Researcher: The site on sporulation protein YabP combines acidic strands with greasy side chains from a nearby helix and loop. How can a nanobody satisfy both, when burying an unpaired charge is costly?

Target: MQFDANGYKNERDRERDHELKLVNRRRMELTGVKDVDSFDTEEFLLQTTLGYLVVRGENLHMKNLNVEEGLLTIQGKIEAFSYIDDHQGNKGKGFLSKIFK

Starting nanobody: QVQLVESGGGLVQAGGSLRLSCAASGITIRSYAMGWYRQAPGKERELVAGIIGLLGTTYYADSVKGRFTISRDNAKNTVYLQMNSLKPEDTAVYYCAARRGRFSPPEYWGQGTQVTVSS

This is the structural model for those sequences.
């Protein structure tokens, strides 16, 4: 955790860098993870500081989750991962339309 | 085999309260986005409230915000909807649903429980 020169820490903590390191397609190490919205052995849906991330694979398991530090490791066979971008702009739409549609 | 079983519906006077329960089996609710939906006769089904993520972030339709509270008990594998200050327009069949994946429709639905609010 770092403070900027003006003492603002909370927004910088919430805007942590999001990094994704894929090791041998068997381990994915992530930073900037805000929450794990859903998961099973074939799919993870993650909230990150840069948006939603879907990770698909086989025998996926969550490892080393640290929500305060925004850290997550997923182990298993990683087949694909995709960020969910808002191509049309989601101006004025509530979070419910994005999650529970 | 997955089952979602709603209970707690009934007849209540306007201004009253009810607590709905959704007992899940065959899934672990902690790993799903759980939601309450409702459908009044002749109307489209609408989302009422949702709870998602390991942190348990909650979301509400504008029409129920401040009056309804969604919660869950992961140990009992049960989701709740506390409904306060009920209005006749809250009359509907209430459904519990579980969602996997952001772009998929809800994967599992309960049978529904009737809530009737008399004026």
């Amino acid at each position: 955790m770092q403070f900027d020169a003006n003492g603002y820490k909370n927004e910088r903590d919430r805007e942590r860098d999001h990094e994704l390191k894929l090791v041998n397609r068997r381990r994915m190490e992530l930073t900037g993870v805000k929450d794990v919205d859903s998961f099973d052995t074939e799919e993870f849906l993650l909230q990150t500081t840069l948006g939603y991330l879907v990770v698909r694979g086989e025998n996926l398991h969550m490892k080393n989750l640290n929500v305060e530090e925004g850290l997550l490791t997923i182990q298993g066979k990683i087949e694909a991962f995709s960020y969910i971008d808002d191509h049309q702009g989601n101006k004025g739409k509530g979070f419910l339309s994005k999650i529970f549609k | 085999q997955v089952q979602l079983v709603e209970s707690g519906g009934g007849l209540v006077q306007a201004g009253g309260s009810l607590r709905l329960s959704c007992a899940a089996s065959g899934i672990t609710i902690r790993s799903y986005a759980m939601g309450w939906y409702r459908q009044a006769p002749g109307k489209e089904r609408e989302l009422v409230a949702g709870i998602i993520g390991l942190l348990g972030t909650t979301y509400y339709a504008d029409s129920v915000k401040g009056r309804f509270t969604i919660s869950r008990d992961n140990a009992k594998n049960t989701v709740y909807l506390q409904m306060n200050s009920l209005k006749p327009e809250d009359t509907a069949v209430y459904y519990c649903a579980a969602r996997r994946g952001r772009f998929s429709p809800p994967e599992y639905w309960g049978q529904g429980t009737q809530v009737t609010v008399s004026s």

Modeller: A structure prediction model supplies every structure and binding outcome here; none is measured. Numbering runs sequentially along each chain, without an antibody scheme.

Researcher: Weaker or stronger: the binder with Thr57 to Lys, in CDR2?

Modeller: Neither, by prediction. Threonine only grazes target Asp35, and lysine finds no lasting partner despite its complementary charge. We keep the starting design.

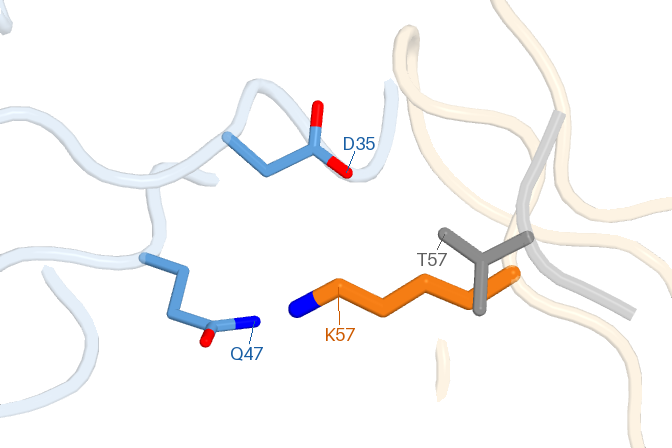
Thr57 to Lys near target Asp35 and Gln47, with the old side chain gray, the new one orange and target residues blue. In every panel, a dashed line is a polar contact in that particular model; the text follows the consensus of the predictions, so the two can differ.

Researcher: Could Thr57 to Ser weaken the interaction?

Modeller: Unlikely; predicted binding stays similar. Serine brushes target Asp35 just as threonine does, so the methyl group seems dispensable. Threonine stays.

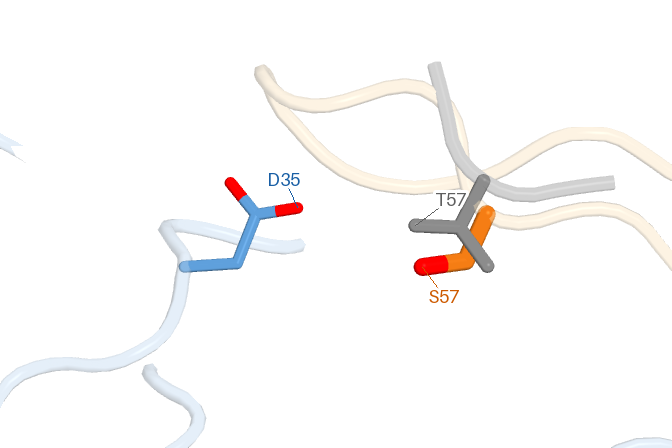
Thr57 to Ser beside target Asp35.

Researcher: What happens if we go with Tyr32 to Leu in CDR1 and Arg100 to Val in CDR3?

Modeller: Predicted binding gets weaker, so both are dropped. Tyrosine hardly reaches target Asp37, but arginine forms a salt bridge with target Asp40, which valine cannot. That may matter, though the changes come together and the variant has no reliable pose.

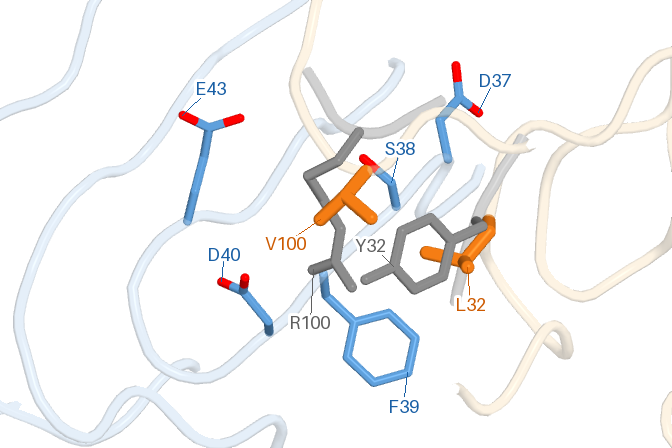
Arg100 to Val and Tyr32 to Leu, overlaid on the earlier pose, with target Asp37, Phe39 and Asp40.

Researcher: Would Ser31 to Asn, in CDR1, be a step backward?

Modeller: Yes, predicted binding worsens. Serine rests against target Phe39 and hydrogen-bonds to it, backbone to backbone. The variant cannot be placed confidently; perhaps a larger side chain disturbs that close approach. Serine stays.

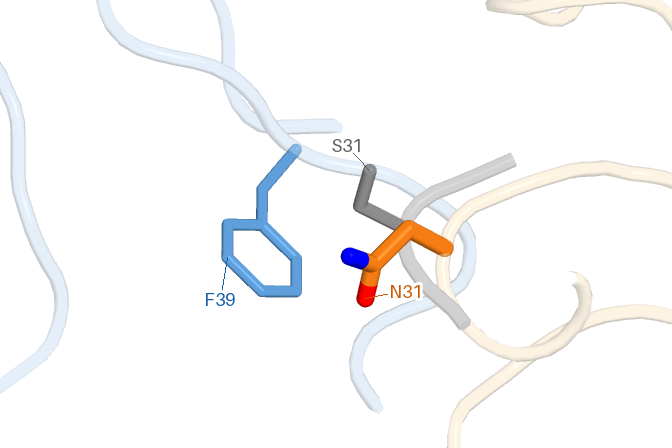
Ser31 to Asn beside target Phe39.

Researcher: Weaker or stronger with Ser31 to Thr plus Leu55 to Ala in CDR2?

Modeller: Weaker, the model predicts, with no dependable pose, so neither is kept. Threonine adds a branch beside target Phe39, while alanine removes most of a side chain lying against target Asp35 and Val67. Either could be responsible.

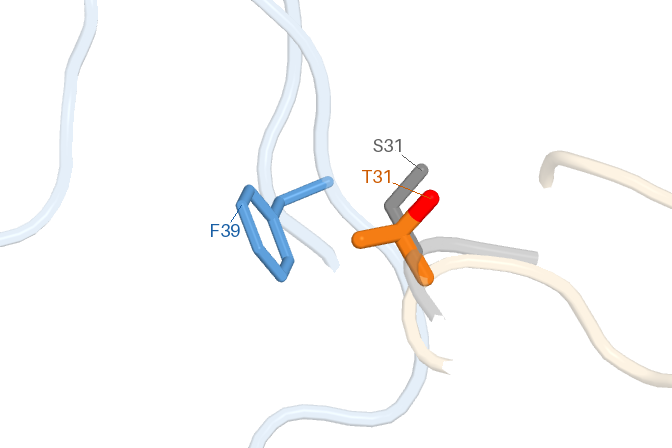
Ser31 to Thr beside target Phe39.

Researcher: Could Ala33 to His, in CDR1, weaken the interaction?

Modeller: Yes, it likely does in the model. Alanine sits against target Phe100, where a polar ring may not fit. With the pose uncertain, crowding is only an inference. We keep alanine.

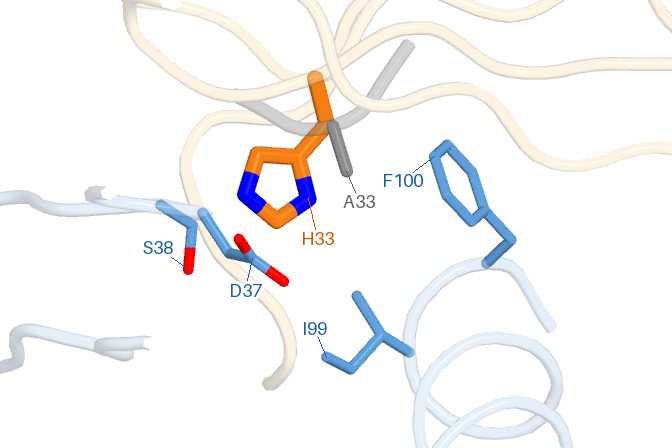
Ala33 to His near target Asp37, Ser38, Ile99 and Phe100.

Researcher: What happens with Ile52 to Leu in CDR2 and Arg99 to Tyr in CDR3?

Modeller: Nothing really; predicted binding is roughly unchanged. Leucine still touches target Asp37 but trades target Ile99 and Phe100 for Phe95 and Leu96. Tyrosine loses arginine's packing and its hydrogen bonds to the backbone of target Ile99 and Lys101. Those contacts may be dispensable or compensated. Neither change carries forward.

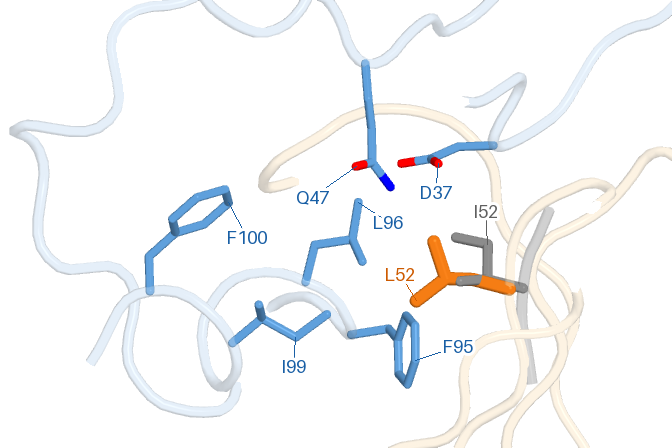
Ile52 to Leu among target Asp37, Phe95, Leu96, Ile99 and Phe100.

Researcher: Would Arg100 to Lys be a step backward?

Modeller: No, a predicted step forward, and it becomes the current lead. Both side chains lie against target Asp40 and form a salt bridge with it, so the contacts don't explain the gain.

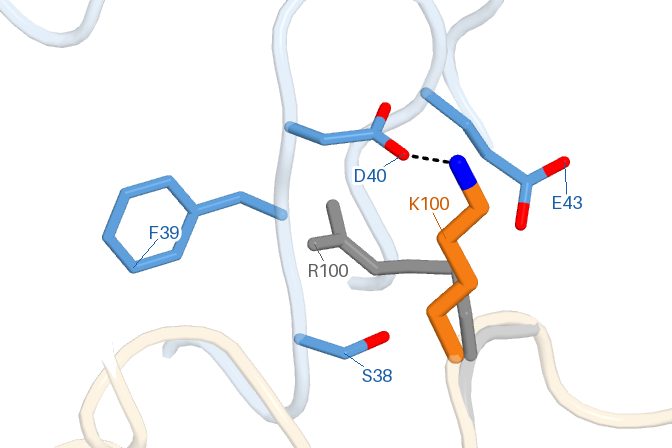
Arg100 to Lys near target Asp40 and Glu43.

Researcher: Weaker or stronger with Tyr32 to Arg and Leu55 to Arg?

Modeller: Stronger, by prediction, and both join the current lead. Where tyrosine offered little, Arg32 pairs with target Asp40 and hydrogen-bonds to the backbone of target Phe39. Arg55 keeps leucine's packing and backbone bond to target Asp35, while also bonding to the backbone of target Lys34 and Val67. Arginine plausibly suits this spot because its stem packs while its tip donates hydrogen bonds.

The binder's CDR3 also gains contacts with target Ser38, Leu45 and Tyr52, while binder Ala33 and Ile52 leave target Phe100. Neither arginine can take sole credit.

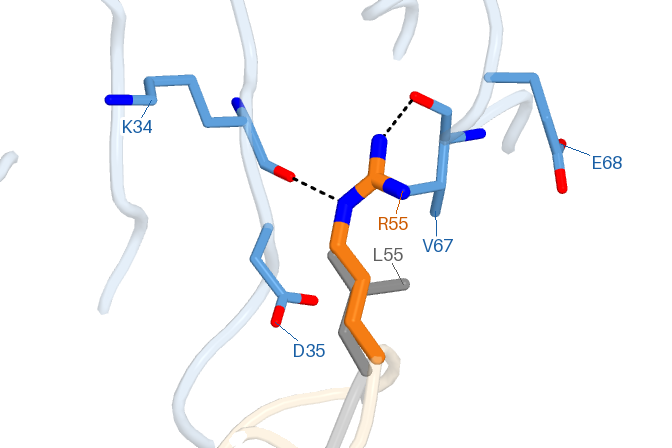
Leu55 to Arg among target Lys34, Asp35, Val67 and Glu68.

Researcher: Could Thr57 to Arg weaken the interaction?

Modeller: Unlikely; modelled binding stays similar. Unlike threonine, arginine forms salt bridges with target Asp35 and Asp37. But binder Arg102 loses its own bridge to Asp37 and its hydrogen bond to target Tyr52, and binder Lys100 loses a backbone bond to target Ser38. Gains and losses may cancel. Threonine stays.

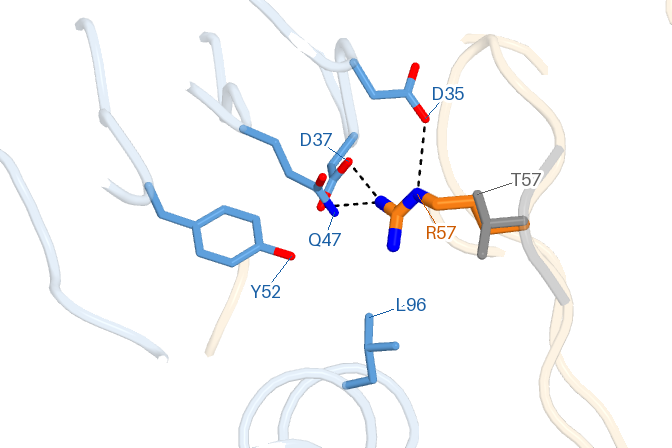
Thr57 to Arg near target Asp35, Asp37 and Tyr52.

Researcher: What happens if we go with Arg102 to Asp, in CDR3?

Modeller: Predicted binding gets much weaker. Arginine pairs with target Asp37, hydrogen-bonds to target Tyr52, and lies against that ring and target Ile99. Aspartate keeps none of this and merely skims target Glu43. A short, negative side chain is probably a poor match for this acidic surface, so arginine stays.

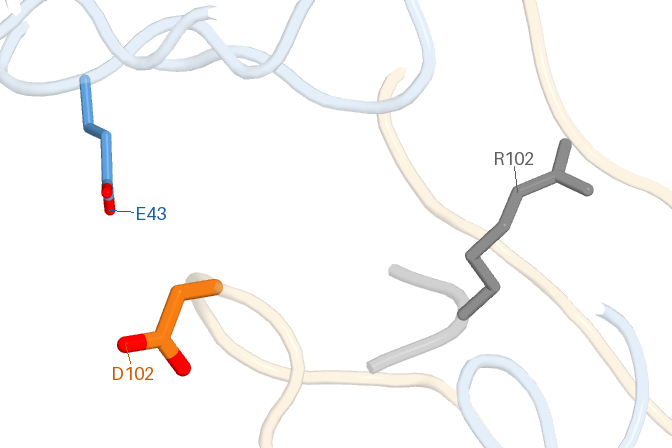
Arg102 to Asp near target Glu43, with the old binder overlaid on the new pose.

Researcher: Would Gly35 to Ile, in CDR1, be a step backward?

Modeller: No, the prediction is a step forward. Glycine makes no consistent contact, whereas isoleucine reaches target Phe100, probably filling space beside the ring with a matching nonpolar surface. It joins the current lead.

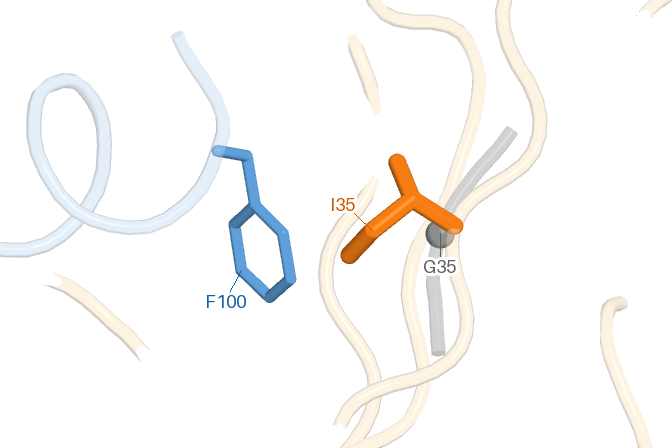
Gly35 to Ile beside target Phe100.

Researcher: Weaker or stronger with Ile52 to Lys, plus Pro105 to Glu in CDR3?

Modeller: Stronger in the model, and both carry forward. Isoleucine simply leans on target Asp37. Lysine adds a salt bridge there, hydrogen-bonds to target Tyr52 and packs against target Phe100. Binder Gly101 gains a backbone bond to target Ser38, though binder Arg102 and Phe103 lose some packing. Neither residue at binder position 105 holds a contact, so lysine is the likelier contributor, but the pair isn't separated.

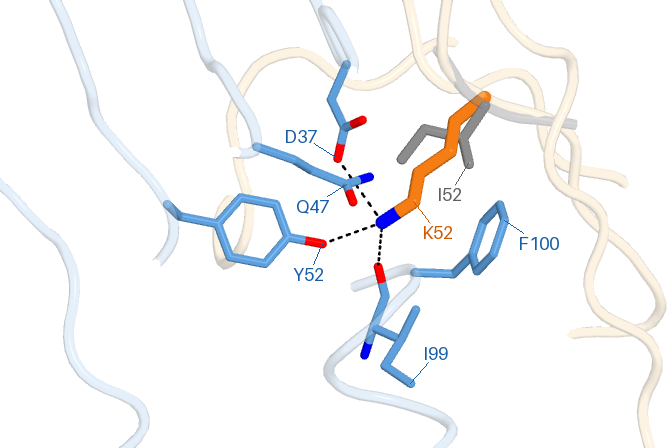
Ile52 to Lys among target Asp37, Tyr52 and Phe100.

Researcher: Could Leu54 to Ser, in CDR2, weaken the interaction?

Modeller: Yes, predicted binding falls sharply, and no convincing pose emerges. Leucine nestles among target Val36, Met62, Leu65 and Val67, while its backbone bonds to target Asp35 and Val36. Small, polar serine would presumably leave that greasy pocket unfilled. Leucine stays.

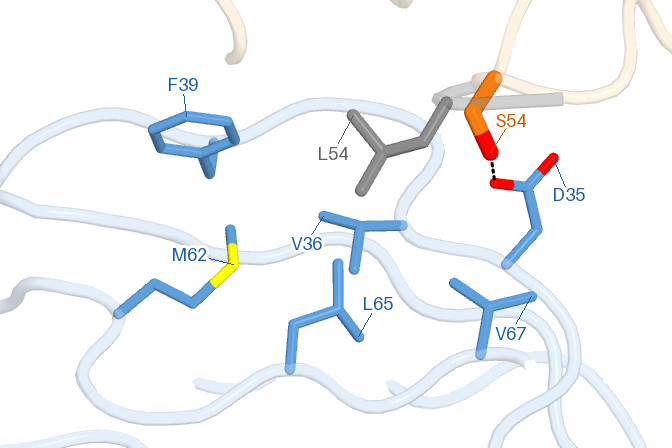
Leu54 to Ser near target Val36, Met62, Leu65 and Val67.

Researcher: What happens with Gly50 to Ile and Leu54 to Val, both in CDR2?

Modeller: Predicted binding gets much weaker, and we keep neither. Valine preserves the backbone bonds but no longer reaches target Met62 or Val67. Glycine just brushes target Phe100, and its replacement finds no stable contact. Binder Ile35 also loses that ring, and binder Lys52 loses its bond to target Tyr52. An underfilled pocket would fit the serine result, but Ile50 may share the blame.

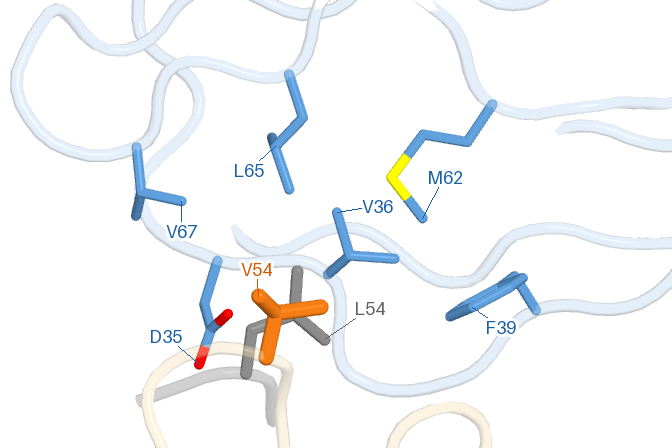
Leu54 to Val near target Val36, Met62, Leu65 and Val67.

Researcher: Would Tyr59 to Met, in CDR2, be a step backward?

Modeller: No, more like standing still in the prediction. Both rest against target Phe100, suggesting that nonpolar bulk suffices without an aromatic ring. Tyrosine stays.

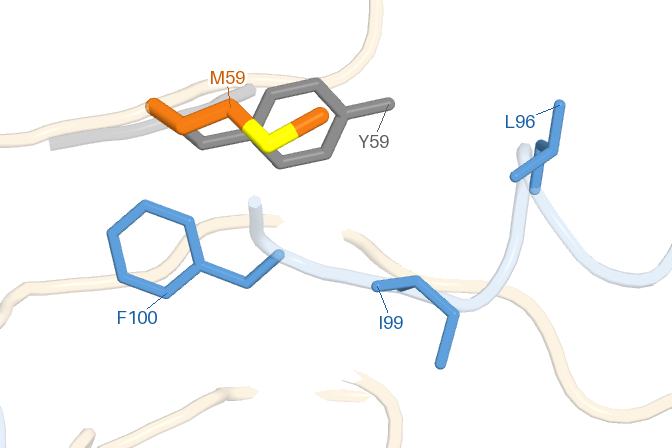
Tyr59 to Met near target Leu96, Ile99 and Phe100.

Researcher: Weaker or stronger with Gly53 to Tyr in CDR2 and Arg102 to Phe?

Modeller: Much weaker, by prediction, so both are dropped. Glycine lightly touches target Asp35, Val36 and Asp37, where a ring may lack room. Arginine lies against target Tyr52, and phenylalanine removes its charge. Without a trustworthy pose, the cause stays open.

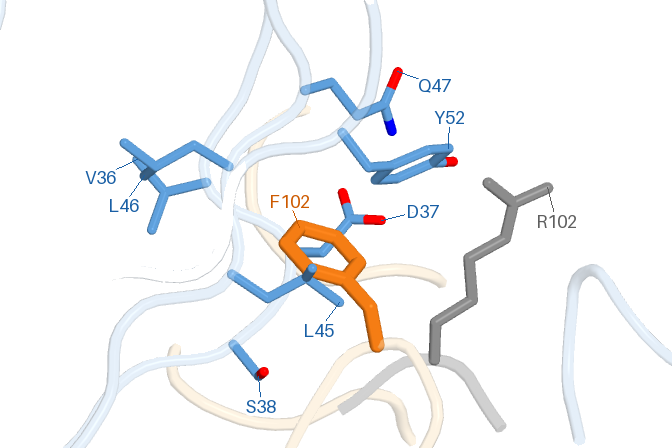
Arg102 to Phe, overlaid on the earlier pose, near target Asp37, Leu45 and Tyr52.

Researcher: Could Gly53 to His alone weaken the interaction?

Modeller: Yes, the model expects a large loss, and again cannot settle on a pose. Both rings tried here may obstruct the approach to the target strand, or the loop may need glycine's backbone freedom. Glycine stays.

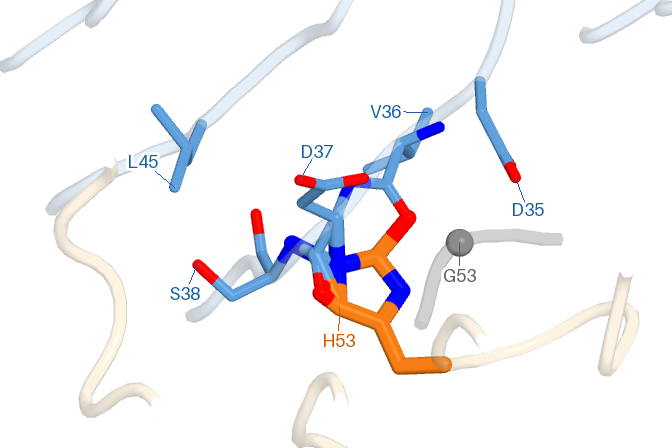
Gly53 to His near target Asp35, Val36 and Asp37.

Researcher: Which design comes out best overall?

Modeller: The one carrying Tyr32 to Arg, Gly35 to Ile, Ile52 to Lys, Leu55 to Arg, Arg100 to Lys and Pro105 to Glu. It is predicted to bind far better than the start, with a confidently modelled interface.

Final nanobody: QVQLVESGGGLVQAGGSLRLSCAASGITIRSRAMIWYRQAPGKERELVAGIKGLRGTTYYADSVKGRFTISRDNAKNTVYLQMNSLKPEDTAVYYCAARKGRFSEPEYWGQGTQVTVSS

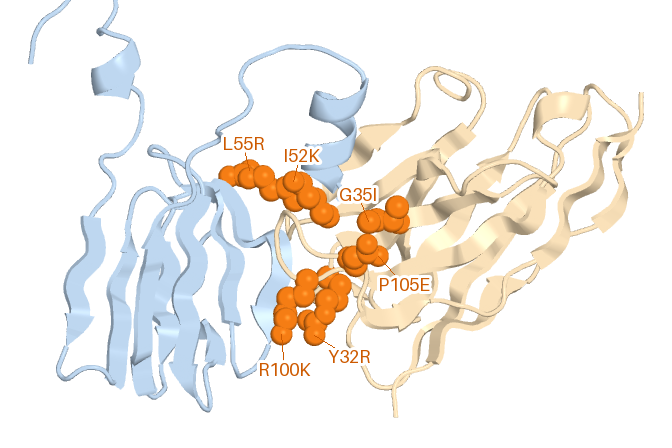
The final complex, with the target pale blue, the binder pale orange and changed side chains as orange spheres.

Researcher: So what does this target want from a binder?

Modeller: The predictions favor positive side chains placed at particular acids: binder Arg32 and Lys100 at target Asp40, and binder Lys52 at target Asp37. Binder Arg55 supplies packing and bonds to the target backbone. Extra charge at binder position 57 brings no predicted gain.

They also favor well-fitted nonpolar contacts, with binder Leu54 filling the pocket around target Met62 and Val67, and binder Ile35, Leu47 and Tyr59 gathered around target Phe100. Binder Ser31 and Leu54 pair their backbones with the target strand.

On the binder, the predictions argue against enlarging Ser31, Ala33 or Gly53, shrinking Leu54, or putting an acid in place of Arg102.